User: How does this antibody Fv sit on its target, the bacterial putative septation protein SpoVG?

Target: MEITDVRVRKLTNTGKMRALVSVTLDDAFVVHDIKVIEGEKGLFIAMPSRKASDGIFRDIAHPINTETRNIMQKLILDSYIKSLDEPDDVVTSSKEAEKVEVLV

Starting design: VH: EVQLVESGGGLVQPGGSLRLSCAASGFNIIYVYIHWVRQAPGKGLEWIGEIDADKGTANVHEKFKDRFTISVDKAKNSAYLQMNSLRAEDTAVYYCTRTYKYVPPYLQRTVWGQGTLVTVSS VL: DIQLTQSPSSLSASVGDRVTITCRASESISDDGNNYLQWYQQKPGKAPKLLIYAASILQSGVPSRFSGSGSGTDFTLTISSLQPEDFATYYCQQFLSPQTFGQGTKLEIK

The two are predicted to dock like this:
Amino acid sequence: MEITDVRVRKLTNTGKMRALVSVTLDDAFVVHDIKVIEGEKGLFIAMPSRKASDGIFRDIAHPINTETRNIMQKLILDSYIKSLDEPDDVVTSSKEAEKVEVLV
Amino acid sequence: EVQLVESGGGLVQPGGSLRLSCAASGFNIIYVYIHWVRQAPGKGLEWIGEIDADKGTANVHEKFKDRFTISVDKAKNSAYLQMNSLRAEDTAVYYCTRTYKYVPPYLQRTVWGQGTLVTVSS
Amino acid sequence: DIQLTQSPSSLSASVGDRVTITCRASESISDDGNNYLQWYQQKPGKAPKLLIYAASILQSGVPSRFSGSGSGTDFTLTISSLQPEDFATYYCQQFLSPQTFGQGTKLEIK
Repeated sequence: MEITDVRVRKLTNTGKMRALVSVTLDDAFVVHDIKVIEGEKGLFIAMPSRKASDGIFRDIAHPINTETRNIMQKLILDSYIKSLDEPDDVVTSSKEAEKVEVLV
Repeated sequence: EVQLVESGGGLVQPGGSLRLSCAASGFNIIYVYIHWVRQAPGKGLEWIGEIDADKGTANVHEKFKDRFTISVDKAKNSAYLQMNSLRAEDTAVYYCTRTYKYVPPYLQRTVWGQGTLVTVSS
Repeated sequence: DIQLTQSPSSLSASVGDRVTITCRASESISDDGNNYLQWYQQKPGKAPKLLIYAASILQSGVPSRFSGSGSGTDFTLTISSLQPEDFATYYCQQFLSPQTFGQGTKLEIK
């Protein structure tokens, strides 16, 4: 299984959630709503999750082995950091990028 | 393009004051630590301190705390080094650098400015 | 402060030589498999140029004759075949705690 694309949408608020991320697997499957979060020990990723009836959040999708998790986190965080060194998208580009990200 | 540009260096007499500027472009300084580093002629590199540009909280090395202050202006995407009670040994090239906050070392993207010369001489 | 001690302080070598510079930290600058060490090259009148980050990762645009290794307290920069443009002063730098730099190693052509 190969991560074939990473799309980052930076968040402009001052909260601890820094970005929303979509990853494409094997050019065939997309996982949306992966989060880049500022924690006390550094940036980390959180998989998309749903609040269960008991009030506990559970992941909808997640890597099932350590190697895949580490590769995914490294690529996502690298893509996020690269996005900070790039200018914000121009209006047309941003709207098209946001539309693609929202079509989930 | 990512860039840091220092300015405000020059000749100042002992006991005088000087404010250096570090103008950032190509990125927003709220994501980084801005550091000040100096190098006296023919000498090595010496870290002065840093500032979390988002929070505005500075950490200045004990050697400089009583004379040097680091600040930020988020609206101007700039950081500053205020130097007071200058001495001849403060003669150096002053650099600003940035490091991204909260990243492991293999993702760090350190950037240096070109430096600005401060000469403290009567 | 974490002190970094470089060896040697100066070195004279010929084009084509293999050069090794060491950096020793007063306490470990490794954490959870991450090495908080960078290597810089500085030429007279210029800002330091990043060569190696995370102790062993080559910065983009840096020739492959440069390499870094080590962990914990002991780190090494190697130039496999010295070129005329490699005359410079080399610094190690840690950032596990507030930054400190090694005292520098001046490399001169013989």

Model: It leans mainly on CDR-H3. VH Tyr100, Val103, Tyr106 and Leu107 line the target helix running from Lys74 to Asp85, VH Arg98 and Arg109 form salt bridges with target Asp85, and VH Tyr102 reaches a neighbouring strand. Numbering is sequential along each chain. All structures and binding effects here are computed, not measured. Each round mutates the template, the best design so far.

User: What does VH p.Gly26Ile + p.Arg98Asn + p.Tyr102His do?

Model: Gly26 grazes target Leu84 to Glu86, and Arg98 pairs with target Asp85. Tyr102 rests on target Glu38, Gly42 and Leu43, hydrogen-bonding to Glu38 and the Leu43 backbone. Predicted affinity decreases. No reliable pose emerges, though losing the salt bridge may contribute.

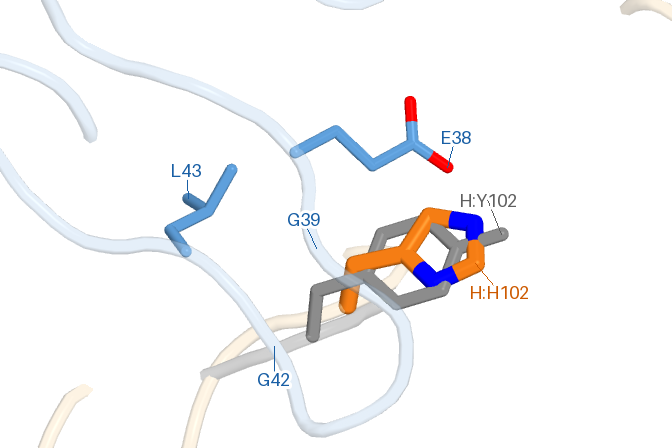
VH p.Tyr102His near target Glu38, Gly42 and Leu43, with the old side chain gray, the new orange and the target blue. Each close-up shows one of several predicted models, with close polar atoms joined by dashes; the description keeps to bonds found in a majority of the models.

User: And VH p.Tyr31Thr + p.Arg98Phe?

Model: Tyr31, in CDR-H1, lies against target Leu84, while Arg98 bridges to target Asp85. The variant is a poorer predicted binder. Its placement is uncertain, but threonine has less reach and phenylalanine cannot complement a negative charge.

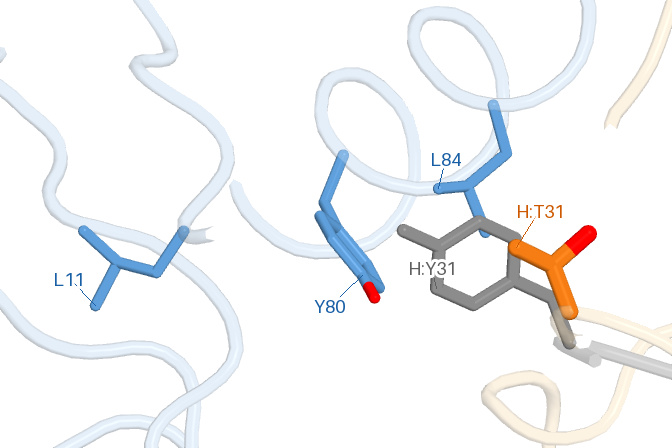
VH p.Tyr31Thr, overlaid on the template's pose, near target Leu11, Tyr80 and Leu84.

User: What about VH p.Arg98His + p.Tyr100His?

Model: Both original residues bond to target Asp85, and Tyr100 also covers target Ile81 and Leu84. This pair underperforms in silico, so the starting design remains the template. The new contacts are unresolved; shorter, mostly neutral histidines probably serve the aspartate less well.

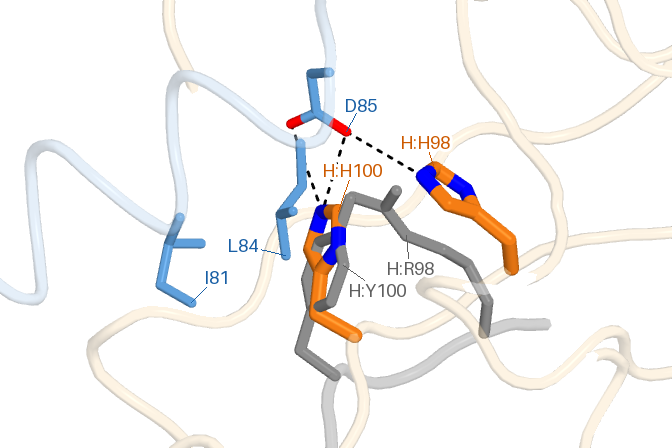
VH p.Arg98His + p.Tyr100His beside target Ile81, Leu84 and Asp85.

User: How does VH p.Val32Ala + p.Tyr102Gly fare?

Model: Val32, in CDR-H1, has no steady target contact; Tyr102 lies across target Glu38, Gly42 and Leu43. Predicted affinity increases greatly, and this becomes the template. Gly102 keeps the backbone hydrogen bond to target Leu43. VH Tyr31 gains a hydrogen bond to target Asp88, and VH Leu107 replaces VH Arg109 against target Ile81. Removing the ring may let the loop settle differently, though neither mutation is tested alone.

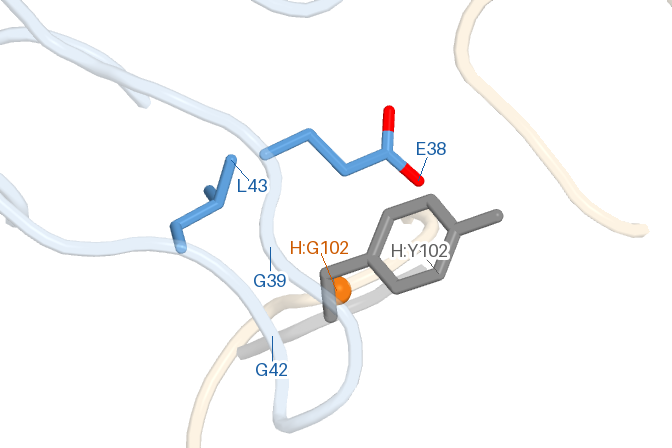
VH p.Tyr102Gly beside target Glu38, Gly42 and Leu43.

User: What happens with VH p.Gly102Tyr + p.Tyr106Arg?

Model: Gly102 bonds to the backbone of target Leu43, and Tyr106 leans on target Lys74. The mutations are predicted to destabilize the complex severely. No dependable pose results. Restoring the ring may undo the previous gain, and arginine could repel the lysine.

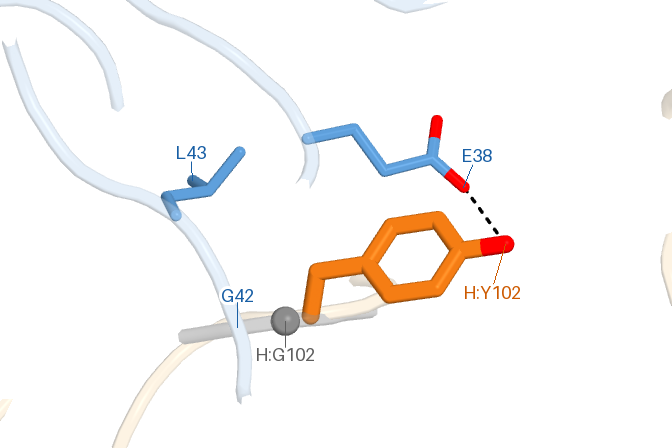
VH p.Gly102Tyr near target Glu38, Gly42 and Leu43.

User: And VH p.Gly26Arg + p.Asn28Asp, in CDR-H1?

Model: Gly26 skims target Leu84 to Glu86, and Asn28 skims target Leu84 and Asp88. This is a much poorer predicted binder. Arg26 gains no firm contact, Asp28 has no steady partner, and VH Tyr31 loses its hydrogen bond to target Asp88. That acidic stretch plausibly repels the added carboxylate.

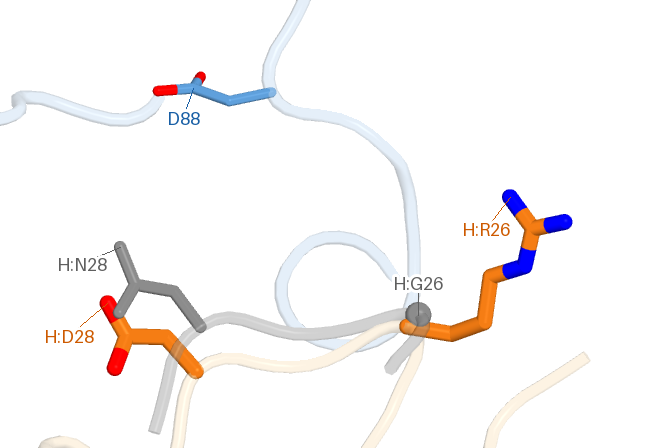
VH p.Gly26Arg + p.Asn28Asp with target Asp88.

User: What comes of VH p.Phe27Ile + p.Val103Leu + p.Pro104Ile?

Model: Phe27 brushes target Leu84 and Asp85, Val103 sits against target Ile81, and Pro104 just reaches target Leu77. Predicted affinity decreases sharply. The variant cannot be placed reliably. All three positions stay hydrophobic, so shape, or the loss of proline's rigidity, may be responsible.

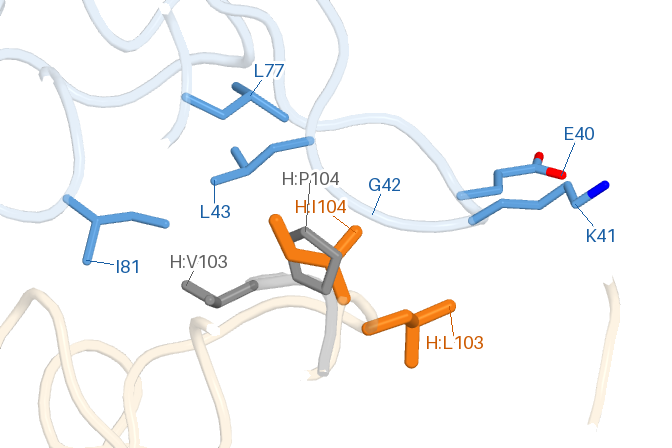
VH p.Val103Leu + p.Pro104Ile, overlaid on the template's pose, near target Leu43, Leu77 and Ile81.

User: How about VH p.Tyr100Met + p.Lys101Leu + p.Arg109His?

Model: Tyr100 covers target Ile81 and Leu84, hydrogen-bonding to the latter's backbone and to target Asp85. Lys101 lightly touches target Leu43, as Arg109 does target Asp78. The combination underperforms badly in silico. Its geometry is unclear, but methionine cannot reproduce tyrosine's hydroxyl bonds, and shedding positive charge probably suits this acidic site poorly.

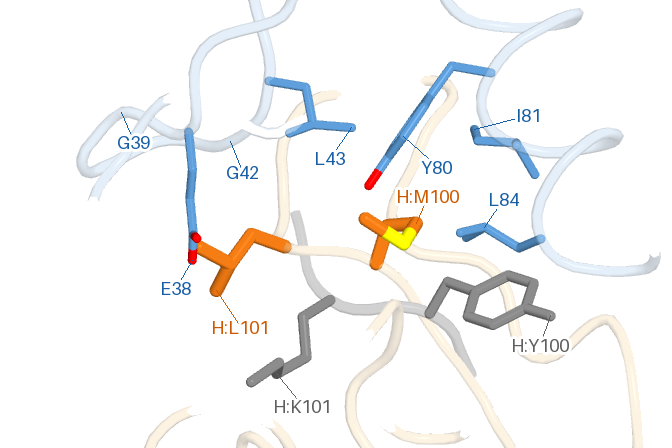
VH p.Tyr100Met + p.Lys101Leu near target Glu38, Leu43, Ile81 and Leu84.

User: What does a round with VH p.Tyr31Asp + p.Tyr100Ser give?

Model: Both tyrosines contact target Leu84, with Tyr31 hydrogen-bonding to target Asp88 and Tyr100 to target Asp85. The pair is predicted to diminish binding greatly. With no trustworthy pose, the likely explanation is lost aromatic packing plus a negative charge among acids.

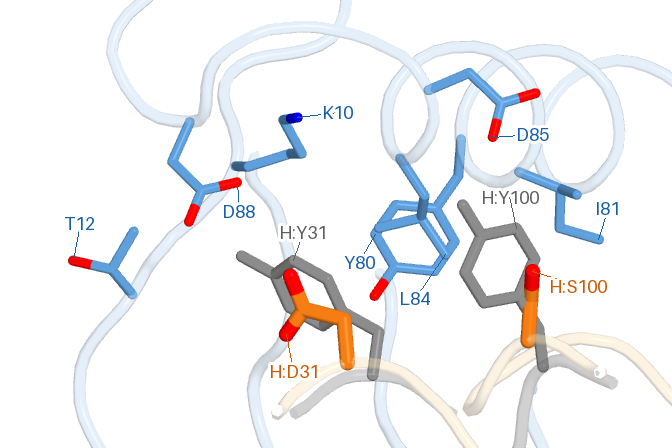
VH p.Tyr31Asp + p.Tyr100Ser, overlaid on the template's pose, near target Leu84, Asp85 and Asp88.

User: And VH p.Asp54Glu + p.Lys101Arg?

Model: Asp54, in CDR-H2, has no lasting target contact, and Lys101 only grazes target Leu43. This variant outperforms the template in silico and replaces it. Glu54 forms a salt bridge with target Arg18, while Arg101 lies against target Glu38 and forms another. Each also sits near a like charge, Glu54 by target Glu38 and Arg101 by target Arg18, but the longer side chains apparently let attraction prevail.

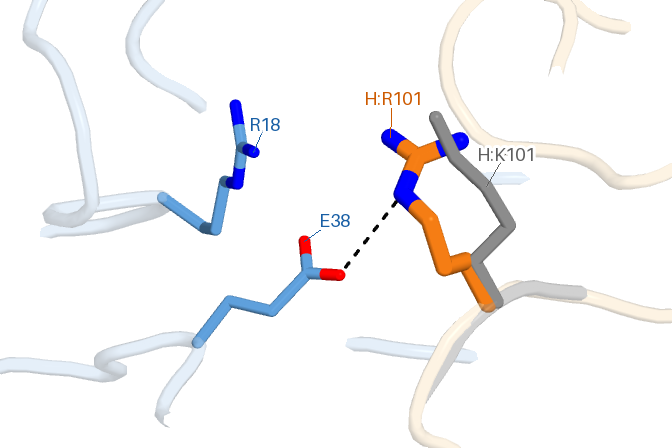
VH p.Lys101Arg with target Arg18 and Glu38.

User: What about VH p.Phe27Leu + p.Arg98Asn?

Model: Phe27 borders target Leu84 and Asp85, and Arg98 pairs with that aspartate. Predicted affinity decreases steeply. As in the earlier rounds replacing Arg98, no convincing pose appears, which suggests its salt bridge matters, although other mutations accompany it each time.

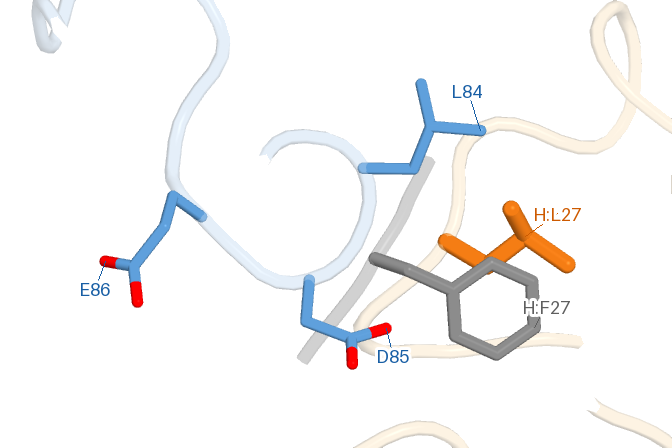
VH p.Phe27Leu near target Leu84, Asp85 and Glu86.

User: How does VH p.Gly26Tyr + p.Tyr31Gly do?

Model: Gly26 skirts target Leu84 to Glu86; Tyr31 rests on target Leu84 and Asp88, hydrogen-bonding to the latter. The result is a far poorer predicted binder. Its contacts are uncertain, but glycine removes an engaged ring, and VH position 26 may not accommodate bulk.

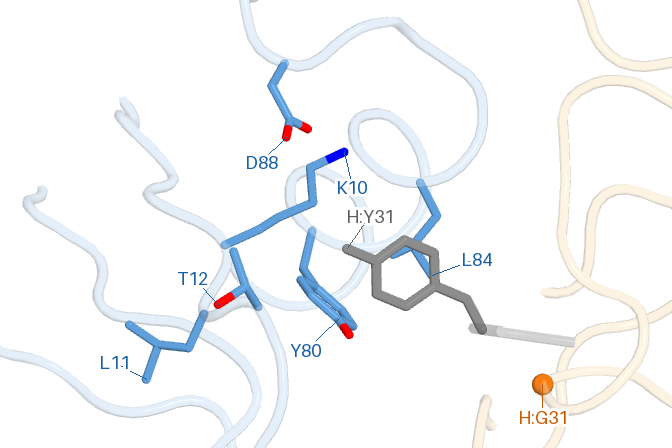
VH p.Tyr31Gly near target Tyr80, Leu84 and Asp88.

User: And VH p.Tyr100Ile + p.Val103Trp?

Model: Both original residues press on target Ile81, and Tyr100 also bonds to target Leu84 and Asp85. These mutations are predicted to destabilize the complex strongly. No clear arrangement emerges. Isoleucine lacks the hydroxyl, and tryptophan may be too large for valine's place.

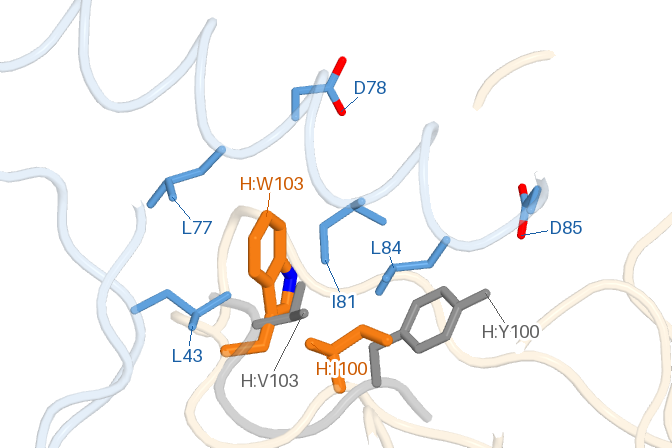
VH p.Tyr100Ile + p.Val103Trp near target Leu77, Ile81, Leu84 and Asp85.

User: What follows from VH p.Asn28Arg + p.Tyr100Ile + p.Leu107Tyr?

Model: In this template Asn28 hydrogen-bonds to target Asp88, Tyr100 engages target Ile81, Leu84 and Asp85, and Leu107 covers target Leu77, Asp78 and Ile81. The variant underperforms by a wide margin in silico. Arg28 gains contact with target Thr12 and a salt bridge to target Asp88. However, Ile100 retains only packing against target Leu84, Tyr107 misses target Leu77, and VH Tyr106 leaves target Lys74. The losses along the helix probably outweigh the new bridge.

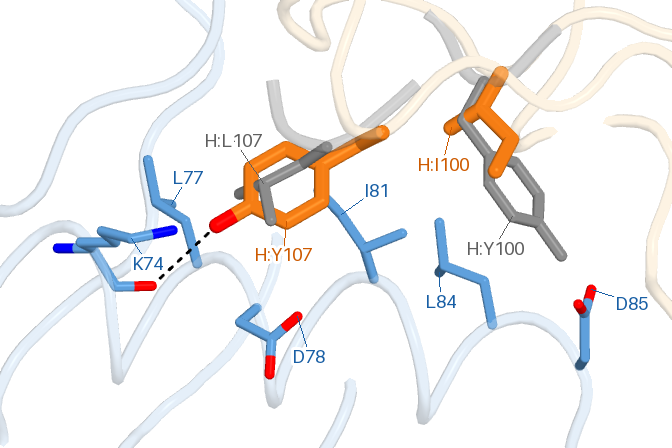
VH p.Tyr100Ile + p.Leu107Tyr near target Lys74, Leu77, Ile81 and Leu84.

User: What about VH p.Thr110Ile with VL p.Gln59Glu + p.Phe95Ser?

Model: These sit in CDR-H3, CDR-L2 and CDR-L3 respectively, none steadily touching the target. Together the mutations are predicted to boost binding, and they join the template. The new residues make no steady contact either, but VH Arg109 regains its packing on target Ile81 and its salt bridge to target Asp85. The effect seems indirect, and the contacts do not show which mutation causes it.

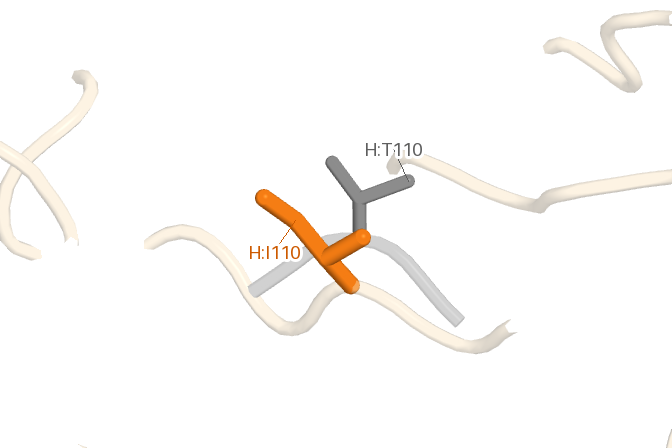
VH p.Thr110Ile, with no target residue close enough to draw.

User: Which design is best overall?

Model: That latest template, a far better predicted binder than the start, with a confidently modelled interface. It carries VH p.Val32Ala + p.Asp54Glu + p.Lys101Arg + p.Tyr102Gly + p.Thr110Ile and VL p.Gln59Glu + p.Phe95Ser.

Final design: VH: EVQLVESGGGLVQPGGSLRLSCAASGFNIIYAYIHWVRQAPGKGLEWIGEIDAEKGTANVHEKFKDRFTISVDKAKNSAYLQMNSLRAEDTAVYYCTRTYRGVPPYLQRIVWGQGTLVTVSS VL: DIQLTQSPSSLSASVGDRVTITCRASESISDDGNNYLQWYQQKPGKAPKLLIYAASILESGVPSRFSGSGSGTDFTLTISSLQPEDFATYYCQQSLSPQTFGQGTKLEIK

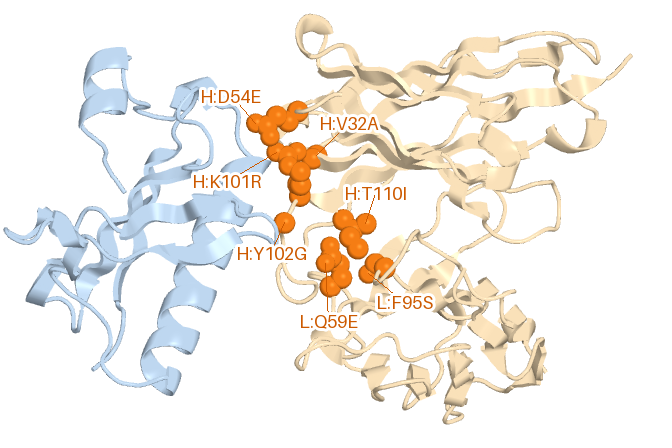
The final complex, with the target pale blue, the binder pale orange and side chains differing from the start as orange spheres.

User: So what does this target want from a binder?

Model: The predictions favor hydrophobic cover for its helix, with positive charges and hydrogen-bond donors for its acids. VH Arg98, Tyr100 and Arg109 converge on target Asp85. VH Tyr100, Val103, Tyr106 and Leu107 together cover target Lys74, Leu77, Ile81 and Leu84, while VH Asn28 and Tyr31 hydrogen-bond to target Asp88.

They also favor glycine at VH 26 and 102, whose backbones bond to target Glu86 and Leu43, and long charged side chains, VH Glu54 and Arg101, opposite target Arg18 and Glu38.

Because the mutations come in groups, individual preferences are inferences. Still, the predictions argue against replacing VH Arg98, Tyr31 or Tyr100, adding bulk at VH 26, 102 or 103, and placing acidic side chains near target Asp88.